A minibinder for a Demequina ArsR/SmtB family transcription factor

The site on this ArsR/SmtB family transcription factor from Demequina mixes arginines and aromatic side chains with a helical surface rich in small residues. The chemical problem is to cover the nonpolar parts while accommodating the charged and polar groups beside them. All structures and binding outcomes here are computed predictions, and none is measured.

Target sequence: MDSPLTALAALAHPVRFAMIDWLVPGGTHAGDLSLSAQAAFGISPARASQHLGVLARAELVDHRPDGTWRWYSINDGGGESVAAWLAEVGLSGRGAGR

Starting binder, 72 residues: MTIEEIDQFYDELIEDAKNGEFFKEDLPMAMDIAFPGQSEREIAYKLYEEHGGDLEKVLEEYKKVSKEIAAQ

A model of the two together, with the target as the first chain:
């Protein structure tokens, strides 16, 4: 089936949910996200790295080279399958007409 | 990161790899967290090829490199 399940699974964690929220104003590099996660949740840098990996593999975040740094940002299309699925089944407050 | 923090960082990722929870695509991000703004990512991808895709060995070798850099 479509990627809505993959995206939902990736979002279903407090740290990963927060990382998405932190990226809403704009992208940043992985070290900033790691430090924010350590400060907010008390997790290790390795755990933060794995959470970013889950988000990236689910295509919810993009990453690209920026000189010697790697920049991370929300993937604009990453939530499209979830949004469509929620509308289709009526969970977005507007059910699909049938 | 201190030498001890580097050890812990890579040891946790090696355990992830043993459990099938660390992938080739995770290498650039892990390097960004360990050494922000450095080009060690290219070294990790080279080591990946040299070790025939054995992520545990790549992480072990990169742990050694990272500790050498941190000791300077």
């Amino acid at each position: 089936m479509d990627s809505p399940l993959t995206a939902l699974a990736a979002l279903a964690h407090p740290v990963r949910f927060a990382m998405i929220d932190w990226l809403v104003p704009g992208g940043t590099h992985a070290g900033d996200l790691s430090l924010s996660a350590q400060a907010a949740f008390g997790i290790s840098p390795a755990r933060a790295s794995q959470h970013l990996g889950v988000l990236a593999r689910a295509e919810l975040v993009d990453h690209r080279p920026d000189g010697t740094w790697r920049w991370y940002s929300i993937n604009d299309g990453g939530g499209e399958s979830v949004a469509a699925w929620l509308a289709e089944v009526g969970l977005s407050g507007r059910g699909a007409g049938r | 990161m201190t030498i001890e923090e580097i050890d812990q960082f890579y040891d946790e990722l090696i355990e992830d790899a043993k459990n099938g929870e660390f992938f080739k695509e995770d290498l650039p991000m892990a390097m960004d967290i360990a050494f922000p703004g450095q080009s060690e990512r290219e070294i990790a991808y080279k080591l990946y090829e040299e070790h025939g895709g054995d992520l545990e060995k790549v992480l072990e070798e990169y742990k050694k490199v990272s500790k050498e850099i941190a000791a300077q």

Each mutant is made from and compared with the reference, the best design so far.

Mutant 1. M29→I + P36→Y. In the starting binder, M29 on helix 2 rests against target L52, G53 and Y72, and loop residue P36 against target W69. The prediction is a large gain in affinity, and this mutant becomes the reference. I29 retains target L52 and Y72, while Y36 lies against target G31 and W69 and hydrogen-bonds to the target's D32. A less flexible hydrophobe and a larger loop side chain may both improve the fit, but their effects are not separated.

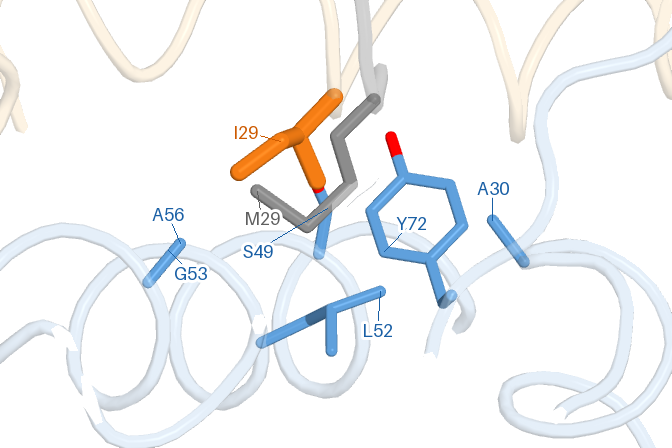
M29→I beside target A30, S49, L52, G53, A56 and Y72, with the old side chain gray, the new one orange and target residues blue. These views use one predicted model apiece and draw its polar contacts as dashes; the text goes by what most predictions agree on, which may be fewer bonds.

Mutant 2. F9→M + E12→Q + F23→N. On helix 1, F9 covers target P45 and A46, while E12 hydrogen-bonds to target S44, touches A46 and pairs with R47. Loop residue F23 lies against target R57. With these edits, predicted binding is far weaker than for the reference. No reliable pose emerges. Removing two aromatic rings and a negative charge plausibly weakens several contacts at once.

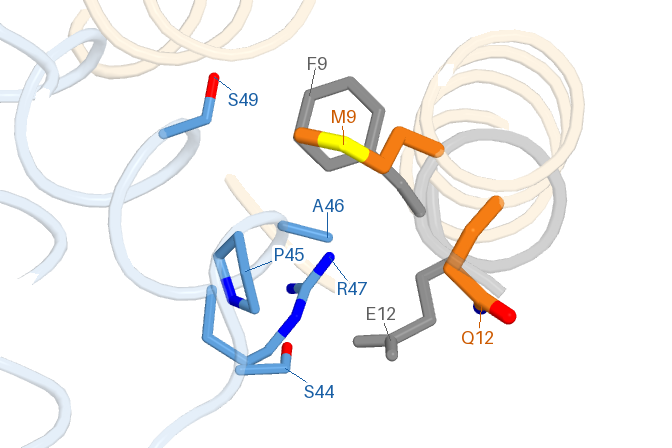
E12→Q and F9→M overlaid on the reference pose, with target S44, P45, A46, R47 and S49.

Mutant 3. D26→I + G37→V. D26 on helix 2 forms a salt bridge with target R57, and loop residue G37 grazes target T68 and W69. After these edits, the binder is expected to bind much more loosely, and its placement is uncertain. Isoleucine cannot form the salt bridge, and valine might strain the loop, so either could be responsible.

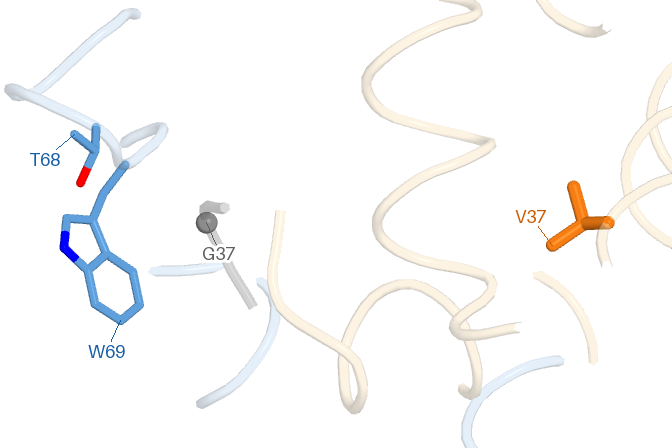
G37→V overlaid on the reference pose, with target T68 and W69.

Mutant 4. D16→S + D26→Q + G37→L. Binder D16, on helix 1, and D26 pair with target R47 and R57 respectively, while G37 skims target T68 and W69. The computed result is a large loss in affinity, with no dependable pose. Neutralizing two arginine partners is a likely cause, although the leucine may contribute.

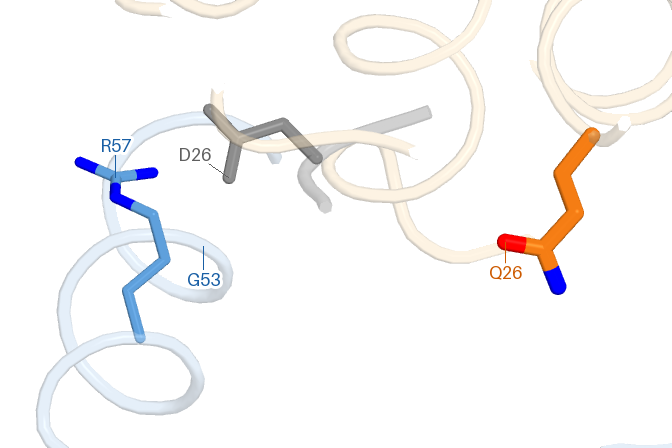
D26→Q overlaid on the reference pose, with target G53 and R57.

Mutant 5. R41→Q. R41 on helix 3 lies against target R70, bringing two positive charges close together. With glutamine in place, predicted binding is stronger, and the edit joins I29 and Y36 in the reference. Q41 hydrogen-bonds to target R70, which suggests that repulsion gives way to a favorable polar contact. Elsewhere, binder L13, F22 and E21 gain contacts with target Q50, while Y36 loses its hydrogen bond to target D32.

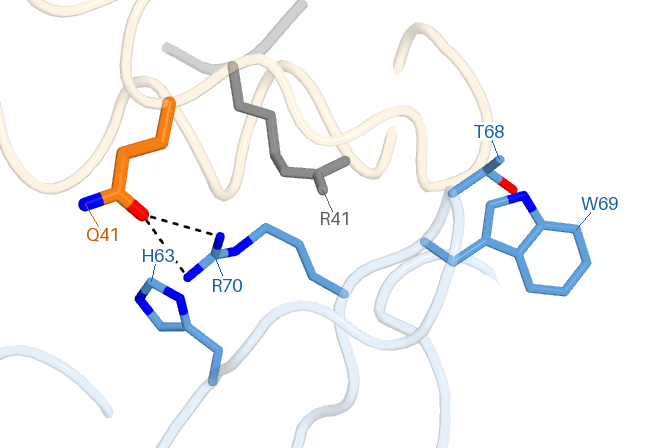
R41→Q beside target H63, T68, W69 and R70.

Mutant 6. D16→E. Binder D16 makes a salt bridge with target R47. After the edit, the binder is predicted to bind far more loosely and has no well-defined pose. Glutamate keeps the charge and adds just one methylene, so charge alone seems insufficient here. The shorter aspartate may position its carboxylate better, though no reliable contacts are available to confirm this.

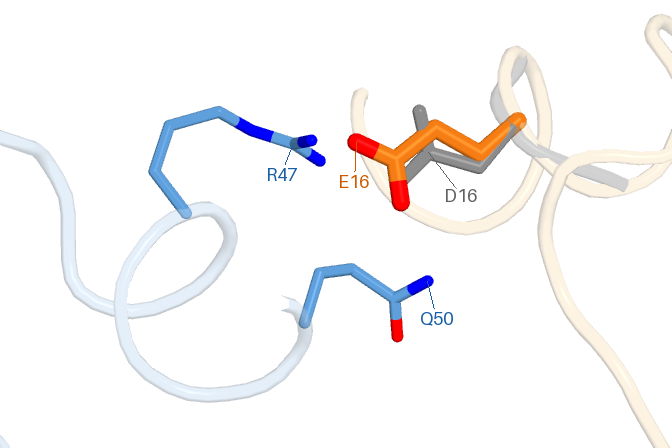
D16→E overlaid on the reference pose, with target R47 and Q50.

Mutant 7. D26→N. Binder D26 both rests against target R57 and pairs with its charge. Modelled against the target, this mutant shows a large loss in affinity and cannot be placed reliably. Asparagine is nearly the same size but neutral, which points to the salt bridge as the important feature. Losing it could be enough to explain mutants 3 and 4.

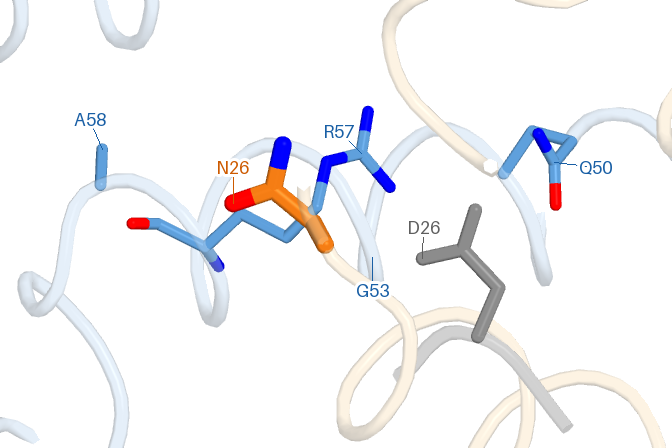
D26→N overlaid on the reference pose, with target Q50, G53, R57 and A58.

Mutant 8. I33→H + G37→H. I33 on helix 2 sits against target A30, S34 and S49, and G37 lightly brushes target T68 and W69. With both histidines in place, computed binding is weaker than for the reference. Neither holds a steady target contact. Binder I29 loses its packing with target Y72, and binder D32 its hydrogen bond to that tyrosine, although F9 gains target S49 and P28 a backbone hydrogen bond with target R70. A polar ring probably fits this patch of small residues less well than isoleucine, but the edit at 37 may share the cost.

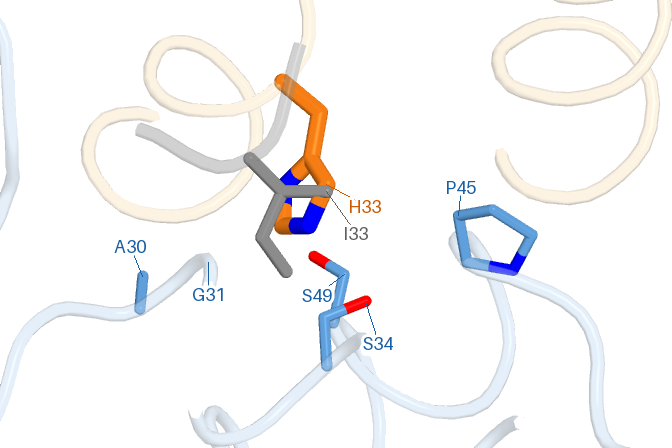
I33→H beside target A30, G31, S34, P45 and S49.

Mutant 9. F35→Q + G37→P + Y62→M. Neither loop residue F35 nor Y62 on helix 4 has a steady target contact, and G37 only grazes target T68 and W69. After these edits, the binder is expected to bind tighter, and all three enter the reference. Q35 now lies against target W69, P37 just reaches target T68, and M62 has no steady partner. The contacts with target Q50 gained in mutant 5 disappear. The new W69 contact and a loop stiffened by proline are both plausible reasons for the gain.

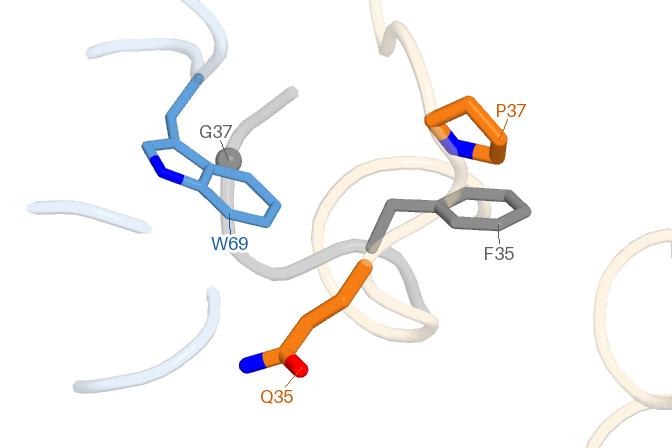
G37→P and F35→Q beside target W69, with the old binder laid onto the new pose.

Mutant 10. Q35→F + Q41→R + M62→Y. These edits restore starting residues where Q35 touches target W69, Q41 now only brushes target R70, and M62 lacks a steady contact. The prediction is a large loss in affinity. F35 does not hold target W69, although binder Y36 picks it up. R41 hydrogen-bonds to target H63 but again lies against the like charge of R70. Renewed repulsion would agree with mutant 5, and losing Q35 may add to it.

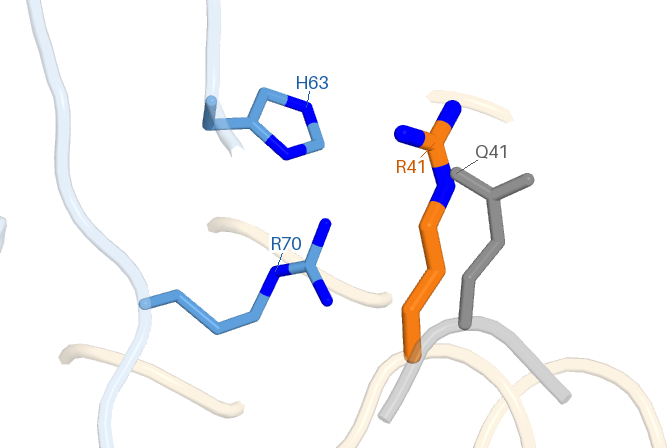
Q41→R beside target H63 and R70.

Mutant 11. D26→N + I29→M + Q35→K. D26 pairs with target R57, I29 nestles against target L52, H63 and Y72, and Q35 meets target W69. With these edits, modelled binding is far weaker than for the reference, and the pose is unresolved. D26→N alone gives a large loss in mutant 7, so little can be inferred about the other two edits.

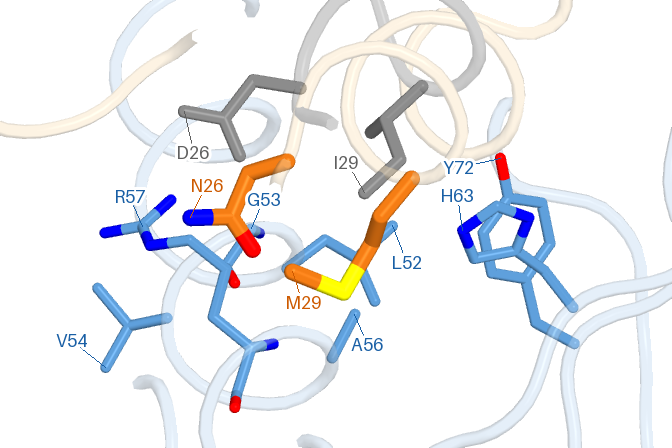
I29→M and D26→N overlaid on the reference pose, with target L52, G53, R57, H63 and Y72 among the residues drawn.

Mutant 12. E12→N + S39→Y + Q41→W. E12 engages target S44, A46 and R47, loop residue S39 hydrogen-bonds to the backbone of target T68, and Q41 grazes target R70. After these edits, the binder is predicted to bind much more loosely. N12 keeps only target A46, Y39 has no steady contact, and W41 lies against target P65 and R70. The tryptophan's packing apparently cannot make up for the lost hydrogen bonds and salt bridge.

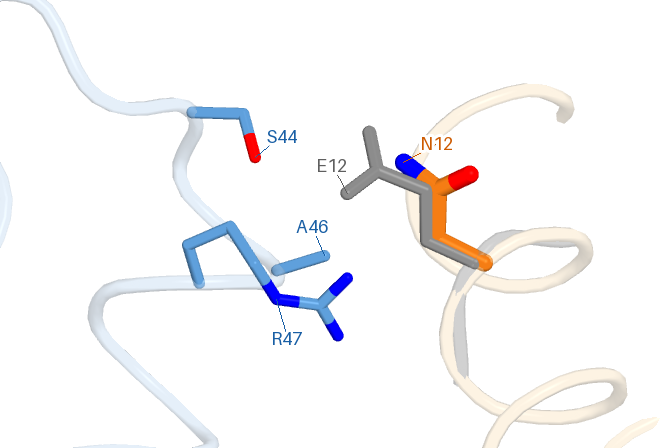
E12→N beside target S44, A46 and R47.

Mutant 13. E12→T + A30→L. E12 bonds to target S44 and R47 and touches A46, while the binder's A30, on helix 2, scarcely reaches target S49. The computed outcome is a large loss in affinity, without a trustworthy pose. Threonine lacks glutamate's reach and charge, and leucine may crowd the interface. The result agrees with mutants 2 and 12, though none of these isolates position 12.

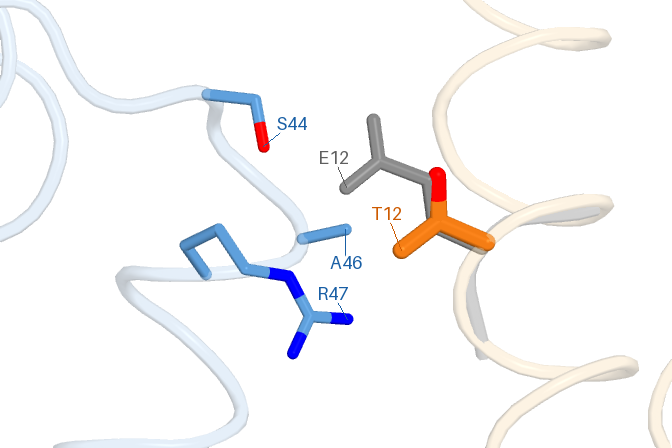
E12→T overlaid on the reference pose, with target S44, A46 and R47.

Mutant 14. L13→Q + F23→Y. L13 on helix 1 touches target A46, and F23 rests against target R57. With these edits in place, predicted binding is far weaker than for the reference, and the binder's position is uncertain. Both edits add polar groups to nonpolar side chains. Burying one without a hydrogen-bond partner could be costly, but there are no reliable contacts to show which edit matters.

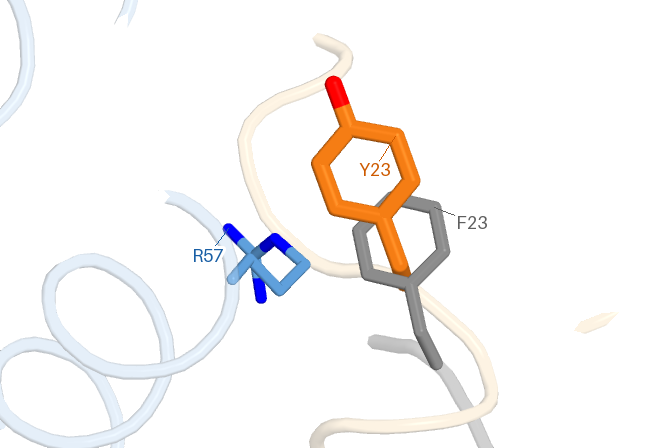
F23→Y beside target R57.

Mutant 15. F9→T + D16→Y + I29→K. F9 covers target P45, A46 and S49, D16 pairs with target R47, and I29 contacts target L52, H63 and Y72. After these edits, the binder is expected to bind far more loosely, and no clear pose is found. Each edit has a plausible cost: threonine covers less surface, tyrosine removes a salt bridge, and lysine brings charge into a largely nonpolar patch.

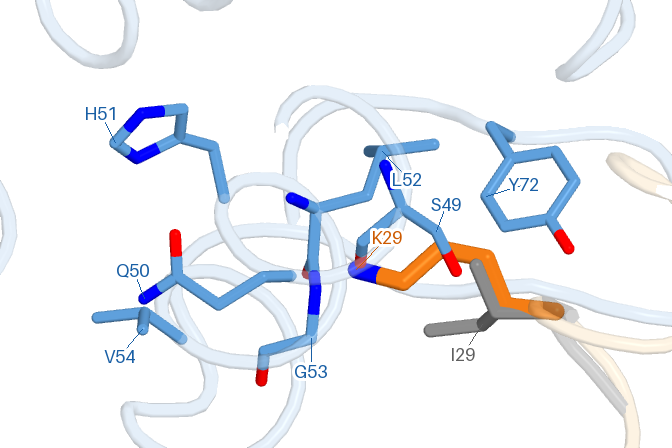
I29→K overlaid on the reference pose, with target S49 through V54 and Y72.

Mutant 16. Q35→F. Binder Q35 lies against target W69. Modelled against the target, the mutant shows a loss in affinity. F35 makes no steady contact, although binder Y36 gains packing against target H29 and G31 and a hydrogen bond to target D32. This single edit supports a contribution from Q35, probably through target W69. The larger loss in mutant 10 then suggests an added cost from its other edits, most plausibly Q41→R.

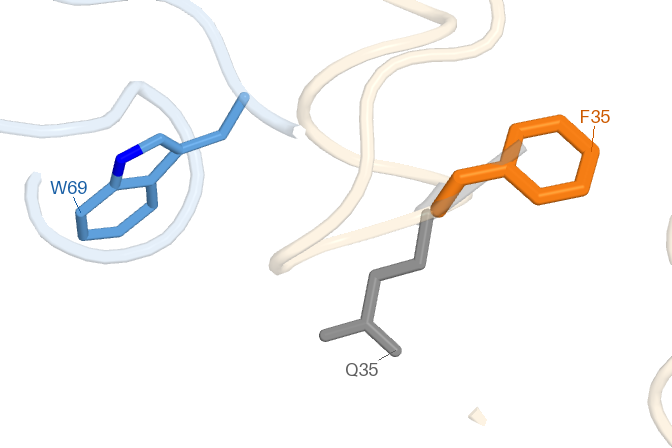
Q35→F beside target W69.

The best design overall is mutant 9, which carries M29→I + F35→Q + P36→Y + G37→P + R41→Q + Y62→M. It is predicted to bind far more strongly than the starting binder, and its interface is modelled with confidence.

Final sequence: MTIEEIDQFYDELIEDAKNGEFFKEDLPIAMDIAQYPQSEQEIAYKLYEEHGGDLEKVLEEMKKVSKEIAAQ

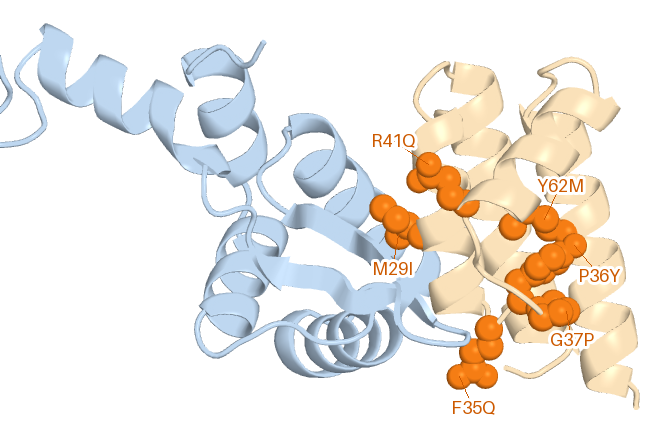
The whole final complex, with the target pale blue, the binder pale orange and side chains that differ from the start as orange spheres.

The predictions favor a binder that meets target R47 and R57 with well-placed acids. The clearest cases are binder D16, where even glutamate is disfavored opposite R47, and D26, where even asparagine is disfavored opposite R57. Glutamate at 12, reaching target S44 and R47, also appears important, though it changes only alongside other residues. Near target R70, neutral glutamine at 41 is preferred to arginine.

For packing, the favored design uses F9 and L13 around target A46, F23 against target R57, I29 against target L52, H63 and Y72, and I33 over target A30, S34 and S49. Binder D32 hydrogen-bonds to target Y72 and the backbone of R70, but is never edited. In the loop, glutamine at 35 suits target W69 better than phenylalanine does, and S39 bonds to the backbone of target T68. Binder I29, Y36, P37 and M62 arrive in favorable combinations, so their individual worth is unresolved.

The predictions argue against neutralizing the acids that face R47 and R57, lengthening D16, or placing a positive charge beside target R70. Less directly, because the evidence comes from combined edits, they also argue against making the binder's nonpolar contact residues polar or charged.